Charged groups on a protein surface are already well served by water, so a binder that covers them must supply new partners while also fitting the nonpolar side chains between them. This site on the calponin-homology domain of Saccharomyces cerevisiae fimbrin posed that problem to an antibody Fv, with acidic and hydrophobic residues interleaved across loops and helices. All structures and binding effects described here were predicted by computation, not measured.

Target: DMSDSQILKWAQDQVTKGGKNSTIRSFKDQALSNAHFLLDVLNGIAPGYVDYDLVTPGNTEEERYANARLAISIARKLGALIWLVPEDINEVRARLIITFIASLMTLNK

Starting Fv: VH: QVQLQQSGPRLVRPSQTLSLTCAISGDSITSSDVKWSWIRQSPSRGLEWLGRTNYNGKWSNDYAVSVKSRITVNPDTSRNQFTLQLNSVTPEDTALYYCARKVSSYTVNYFDYWGQGTLVTVSS VL: QSALTQPASVSGSPGQSITISCTGTSSDVLILGKVTWYQQHPDKAPKVLLYYVSSRASGVSSRFSGSKSGNTASLTISGLQAEDQADYHCSSYLEDGQLVFGGGTKLTVL

Backbone model:
Amino acid sequence: DMSDSQILKWAQDQVTKGGKNSTIRSFKDQALSNAHFLLDVLNGIAPGYVDYDLVTPGNTEEERYANARLAISIARKLGALIWLVPEDINEVRARLIITFIASLMTLNK
Amino acid sequence: QVQLQQSGPRLVRPSQTLSLTCAISGDSITSSDVKWSWIRQSPSRGLEWLGRTNYNGKWSNDYAVSVKSRITVNPDTSRNQFTLQLNSVTPEDTALYYCARKVSSYTVNYFDYWGQGTLVTVSS
Amino acid sequence: QSALTQPASVSGSPGQSITISCTGTSSDVLILGKVTWYQQHPDKAPKVLLYYVSSRASGVSSRFSGSKSGNTASLTISGLQAEDQADYHCSSYLEDGQLVFGGGTKLTVL
Repeated sequence: DMSDSQILKWAQDQVTKGGKNSTIRSFKDQALSNAHFLLDVLNGIAPGYVDYDLVTPGNTEEERYANARLAISIARKLGALIWLVPEDINEVRARLIITFIASLMTLNK
Repeated sequence: QVQLQQSGPRLVRPSQTLSLTCAISGDSITSSDVKWSWIRQSPSRGLEWLGRTNYNGKWSNDYAVSVKSRITVNPDTSRNQFTLQLNSVTPEDTALYYCARKVSSYTVNYFDYWGQGTLVTVSS
Repeated sequence: QSALTQPASVSGSPGQSITISCTGTSSDVLILGKVTWYQQHPDKAPKVLLYYVSSRASGVSSRFSGSKSGNTASLTISGLQAEDQADYHCSSYLEDGQLVFGGGTKLTVL
């Protein structure tokens, strides 16, 4: 099994591959709440699938929820098996977020 | 400094195709974080977004529902320019046409550079 | 008929504050936090003032401010000056992602 730090490294590499520079320090990082990091991971996996016109700054609960919903929607479109809801991202439920990213890792094999 | 320079005819007859070109300097049409767009303006309808093309590993397009059946926006990488083609025009297509660059991210979302505008009259 | 409704015109005297509204005509307009305002002087292309409701573009005076309440965004110009006389346009998105502009507001400085 991959460690949390190995999964984080992979996710960070996808962000960079997509030309973005968002980072998190751990899967408990509150920066995950607005879903920008997860959208940047998805952008790296599948160029063109994230339309940044539709992404919000995440300054309100409603905005963060909309971004989380968008991230889940794109992941499903890519064929990932998704078992979390937008609130799980907004509340930074670390174990569910790790599982979400792990699902994305296996999709691109 | 990004500049958008428009060209094309200013008079088009009904039922013909309106064709305009937007030449880009100071940026590349293949820049991955921007969308190359056409917008028109008339007294009766104000500003109307018509469509765009953009490159992010592949070309994609999106068009306004109101013109979707008649519009094509084409990139030309060798000339660093993009075109608008609007088929089957009527006098209702008379407007001031702009090309524009759209930047969007989670920190910015607006049209930052515009062409000079081309007033196109559709008349017999 | 635009999906975003703006008053056709507003007027004010130098030094006053004025507000221009931009209201979605259905619940599927004004995607969260994505309202942009443009200023357009005669014979010129529009120029961005505010984006994401209230963020000022580079070089834009703090006299321009923005807010949102419900399905209505507002542009406020304080300390009105003669050069503020222009057309003002809002833009946002429909639920399906289509970019839309309001009908525009002509500001006259008396």

Numbering runs sequentially along each chain, not by an antibody scheme, and binder residues are labelled VH or VL.

At the start, target Asp53 formed salt bridges with VH Lys35 and VH Lys102, hydrogen-bonded with VH Ser104 and lay against VL Tyr93. VL Lys34 bonded to the backbone of the same loop, while VH Asp33 paired with target Lys20. This design was the first running best, and each trial was built on and compared with the running best of the moment.

## Trial 1

VH Lys102Leu + VL Tyr93Arg gave a poorer predicted binder. The leucine only grazed target Asp53, where lysine had made a salt bridge. The arginine formed its own bridge to that aspartate, which suggests that a positive charge could not simply be supplied from another position, although neither mutation was tested alone.

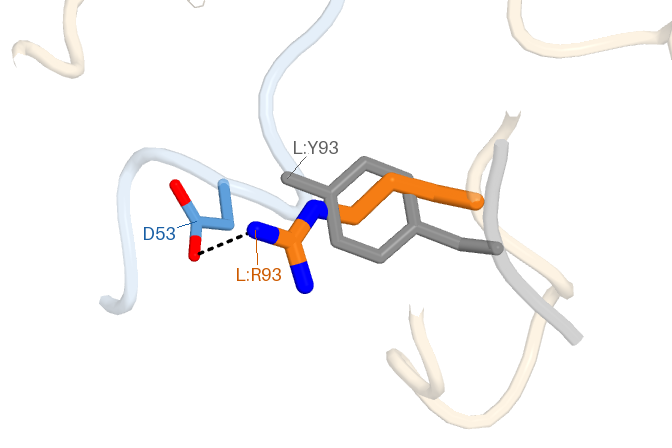
VL Tyr93Arg beside target Asp53, with the old side chain gray, the new one orange and the target blue. Each close-up shows one of several predicted models, with close polar atoms joined by dashes; a bond that most other predictions lack is treated as absent in the text.

## Trial 2

VH Lys58Arg + VL Tyr52Phe was predicted to bind more tightly and became the running best. The arginine brushed target Pro47 and Tyr49, where lysine had no lasting contact, and the VL ring stayed against target Pro57 without its hydroxyl. Elsewhere, VH Arg52, Asn56 and Tyr106 gained polar contacts with target Asp51, Asn43 and Asp40, respectively.

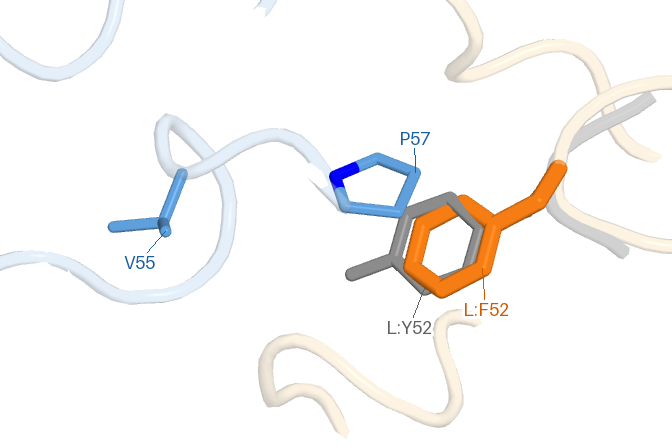
VL Tyr52Phe with target Val55 and Pro57.

## Trial 3

VH Arg58Phe + VH Ser104Arg made a far poorer predicted binder. The complex could not be modelled reliably, leaving no new contacts to read. Serine had fitted closely against target Asp53, so arginine may have been too bulky despite its complementary charge, but the phenylalanine could also have contributed.

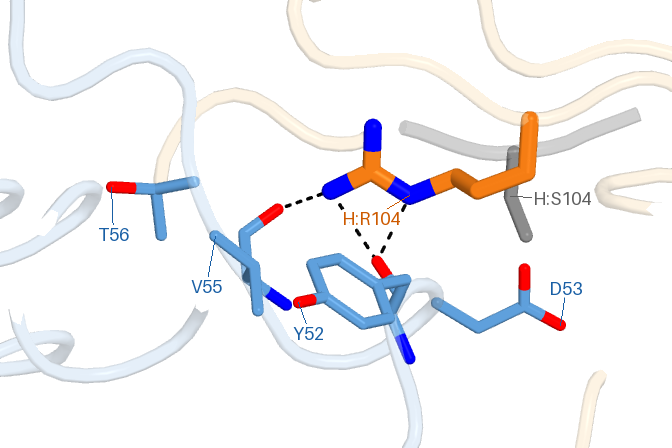
VH Ser104Arg with target Tyr52, Asp53, Val55 and Thr56.

## Trial 4

With VH Lys102Tyr + VH Ser104Arg, the Fv was predicted to bind far more weakly. Again its placement on the target was uncertain. Both original side chains had engaged target Asp53, so disruption of their salt bridge and hydrogen bond is a plausible cause.

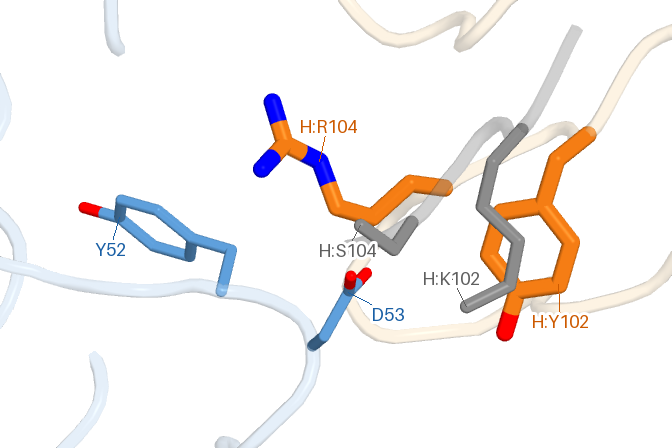
VH Lys102Tyr + VH Ser104Arg near target Tyr52 and Asp53.

## Trial 5

VH Ser60Ile left predicted binding about the same and was not kept. Isoleucine reached target Gly48, whereas serine had no consistent partner, and a few contacts appeared elsewhere. Touching more of the target did not in itself make a better design.

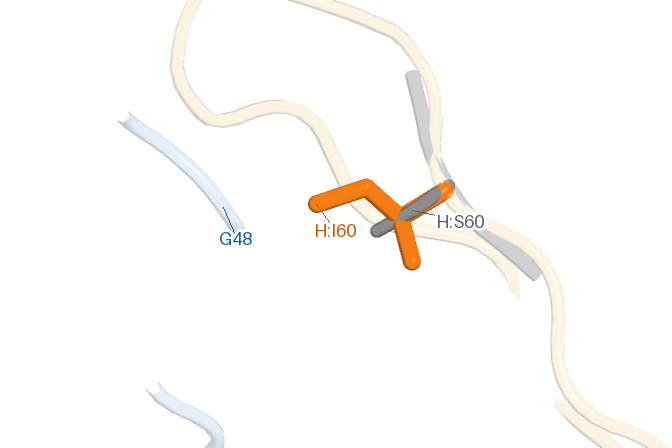
VH Ser60Ile beside target Gly48.

## Trial 6

VL Gly33Met was predicted to bind about as tightly as the running best, so glycine stayed. Glycine had skimmed target Pro57 and Glu63; methionine rested against target Glu62, Glu63 and Ala66, and VL Lys68 gained a salt bridge to target Glu62. The cost of ordering a flexible side chain over charged residues may have offset these gains.

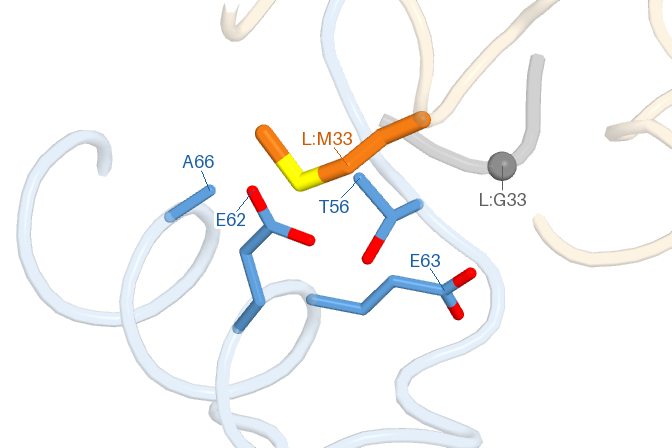
VL Gly33Met with target Thr56, Glu62, Glu63 and Ala66.

## Trial 7

VL Lys34Leu produced a better predicted binder and was carried forward. Lysine had hydrogen-bonded to the backbone of target Asp53 and Leu54, whereas leucine nestled against target Leu54 and Thr56. VH Ser104, VH Asn109 and VL Tyr93 gained hydrogen bonds to target Asp53, though VH Arg52 lost its salt bridge. Leucine probably suited this partly nonpolar patch because it covered the surface without burying a charge.

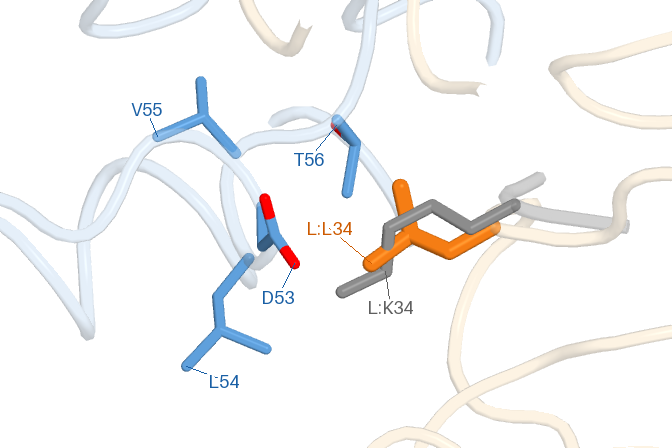
VL Lys34Leu along target Asp53, Leu54, Val55 and Thr56.

## Trial 8

VH Ser104Ile + VH Tyr106Ala was predicted to bind much more weakly. Isoleucine lay against target Tyr52 and Asp53 but lost both of serine's hydrogen bonds to the latter. Alanine still touched target His36 and Tyr52, but gave up tyrosine's contact with target Val55 and its hydrogen bond to target Asp40. Two carboxylates thus lost partners at once, a likely source of the penalty.

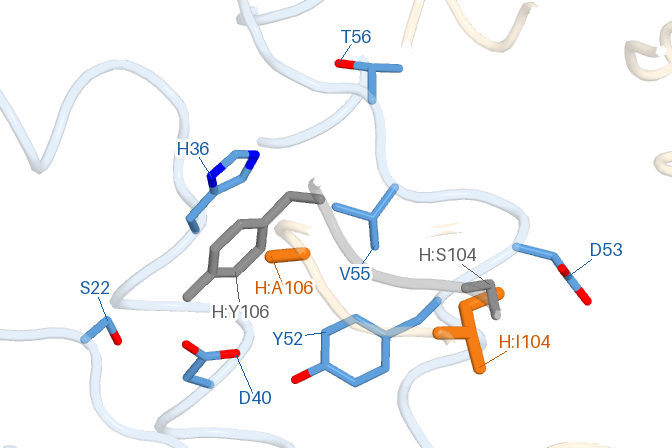
VH Ser104Ile + VH Tyr106Ala among target His36, Asp40, Tyr52, Asp53 and Val55.

## Trial 9

VL Leu34Tyr yielded a far poorer predicted binder. Tyrosine preserved the contacts with target Leu54 and Thr56 and even added a hydrogen bond to the former's backbone, so the contacts do not explain the drop. The larger ring may have been hard to accommodate.

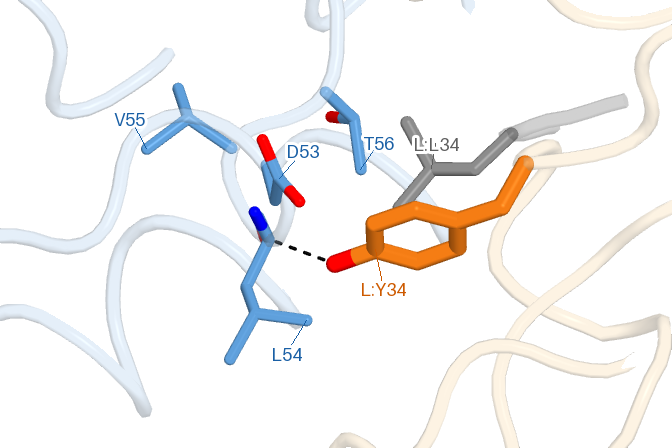
VL Leu34Tyr along target Asp53, Leu54, Val55 and Thr56.

## Trial 10

The variant carrying VH Lys102Leu + VL Leu34Pro was predicted to bind far more weakly. No dependable model of the complex emerged. The mutations removed a charge that had paired with target Asp53 and a leucine that had covered target Leu54 and Thr56; proline may also have distorted the binder's backbone.

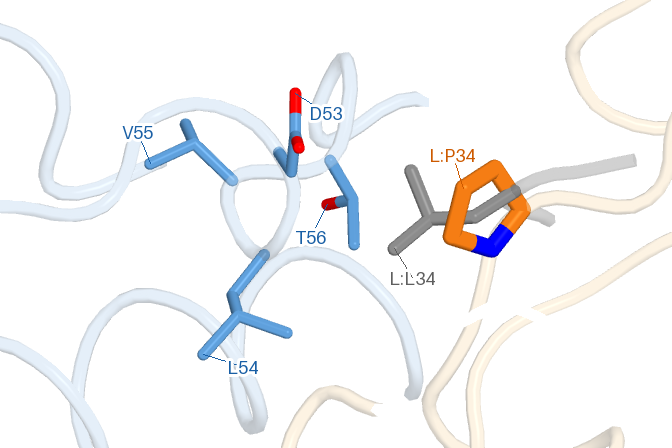
VL Leu34Pro with target Asp53, Leu54, Val55 and Thr56.

## Trial 11

VH Asp33Val + VL Phe52Tyr was a much poorer predicted binder. Valine found no stable contact to replace aspartate's salt bridge with target Lys20. The tyrosine remained on target Pro57, but VL Leu32 lost touch with target Glu62 and Ala66, and VH Ser104 lost its bond to the target backbone. Either mutation could have contributed.

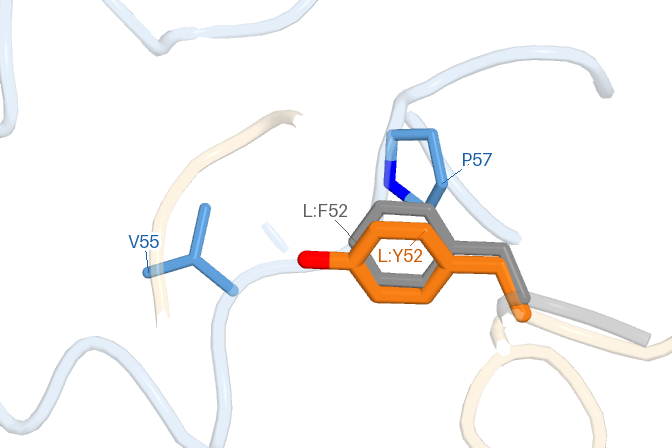
VL Phe52Tyr near target Val55 and Pro57.

## Trial 12

VH Ser104Ile + VL Tyr93Phe was predicted to bind more weakly. Both new side chains still lay against target Asp53, but neither had a hydroxyl with which to hydrogen-bond to it. Enclosing a carboxylate while removing its partners is generally costly, and probably was here.

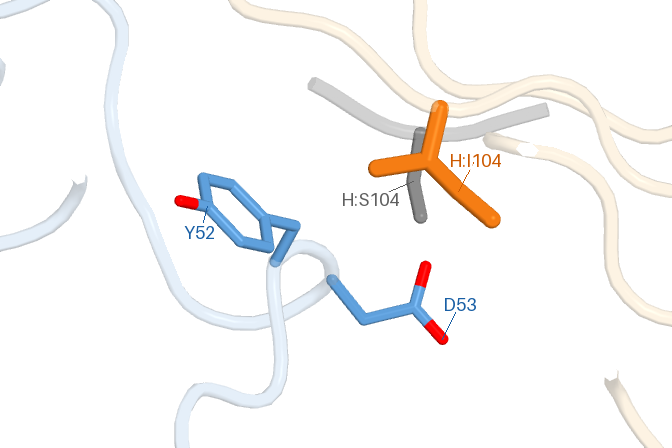
VH Ser104Ile beside target Tyr52 and Asp53.

## Trial 13

VH Lys102His + VL Leu34Glu gave a far poorer predicted binder. Its position on the target was too uncertain to assign contacts. Histidine, mostly uncharged at neutral pH, would be a weak substitute for lysine opposite target Asp53, and glutamate would bring negative charge to an already acidic loop where leucine had made nonpolar contact.

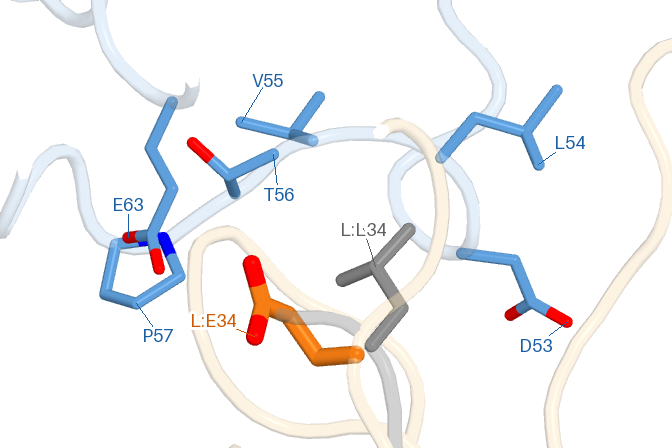
VL Leu34Glu, with the variant laid onto the earlier design's pose, beside target Asp53 through Pro57.

## Trial 14

VL Phe52Tyr alone was predicted to bind more weakly. Either ring sat on target Pro57, but the losses at VL Leu32 and VH Ser104 seen in trial 11 recurred, suggesting that the hydroxyl shifted the fit. This reversal supports a role for phenylalanine in trial 2, and implies that VH Asp33Val added to the larger drop in trial 11.

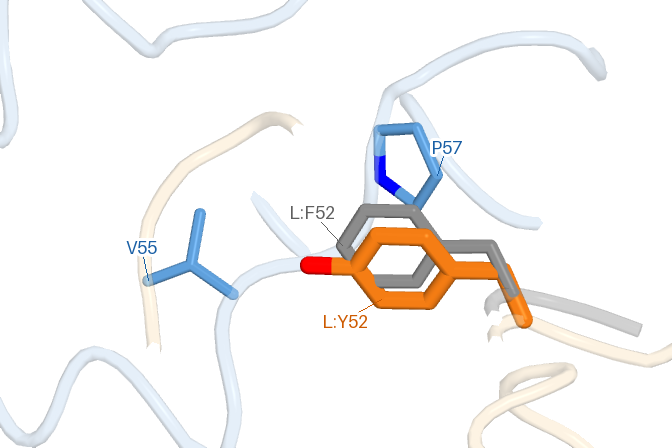
VL Phe52Tyr with target Val55 and Pro57.

## Trial 15

VH Asp33Tyr + VH Tyr106Asn was predicted to bind more tightly and became the running best. In place of the salt bridge, the new tyrosine spread across target Gly18, Lys20 and Asn43, hydrogen-bonding to the glycine's backbone and to the asparagine. VH Asn106 gave up contact with target Tyr52 and Val55, but still touched target His36 and bonded to target Asp40. The salt bridge was apparently dispensable when other contacts replaced it.

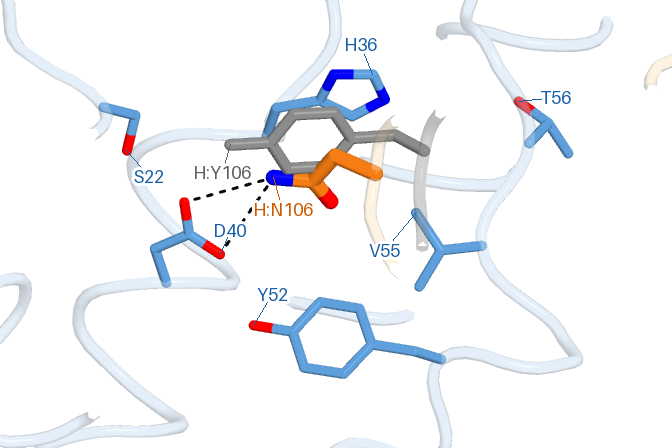
VH Tyr106Asn among target His36, Asp40, Tyr52 and Val55.

## Trial 16

VH Asn106Tyr made a poorer predicted binder, so asparagine stayed. The restored tyrosine touched target His36 but made no hydrogen bond to target Asp40, and VH Tyr33 no longer packed against target Gly18. Asparagine was therefore preferred alongside VH Tyr33, perhaps because the smaller residue let both positions settle.

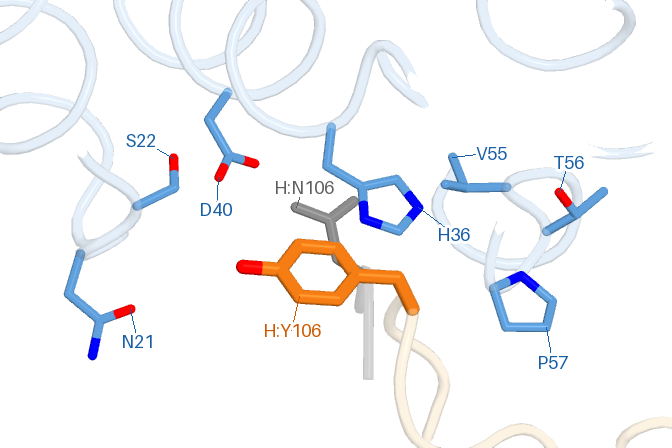
VH Asn106Tyr with target residues including His36 and Asp40.

## The final design

The best design overall came from trial 15 and was a far better predicted binder than the start. It carried VH Asp33Tyr + VH Lys58Arg + VH Tyr106Asn + VL Lys34Leu + VL Tyr52Phe.

Final Fv: VH: QVQLQQSGPRLVRPSQTLSLTCAISGDSITSSYVKWSWIRQSPSRGLEWLGRTNYNGRWSNDYAVSVKSRITVNPDTSRNQFTLQLNSVTPEDTALYYCARKVSSNTVNYFDYWGQGTLVTVSS VL: QSALTQPASVSGSPGQSITISCTGTSSDVLILGLVTWYQQHPDKAPKVLLYFVSSRASGVSSRFSGSKSGNTASLTISGLQAEDQADYHCSSYLEDGQLVFGGGTKLTVL

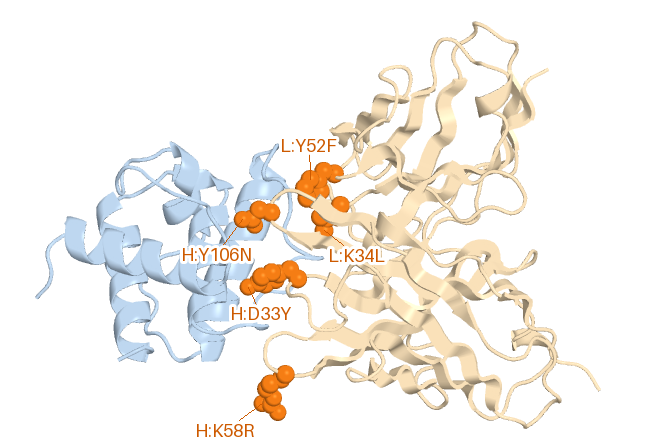
The whole final complex, with the target pale blue, the binder pale orange and side chains that differ from the start as orange spheres.

The predictions favored surrounding target Asp53 with polar partners: positive charges at VH Lys35 and VH Lys102, and hydrogen bonds from a small VH Ser104, from VL Tyr93 and, to the backbone, from VH Asn109. Every variant replacing VH Lys102 or VH Ser104 fared worse, though each carried a second mutation.

Beside that center, they favored nonpolar side chains of fitting size: leucine at VL 34 against target Leu54 and Thr56, and phenylalanine at VL 52 on target Pro57. On the VH side, they favored tyrosine at 33, spanning target Gly18, Lys20 and Asn43, together with a compact asparagine at 106 for target Asp40. They argued against charge or a bulky ring at VL 34, a hydroxyl on the VL 52 ring, and covering the target's aspartates with side chains that cannot bond to them.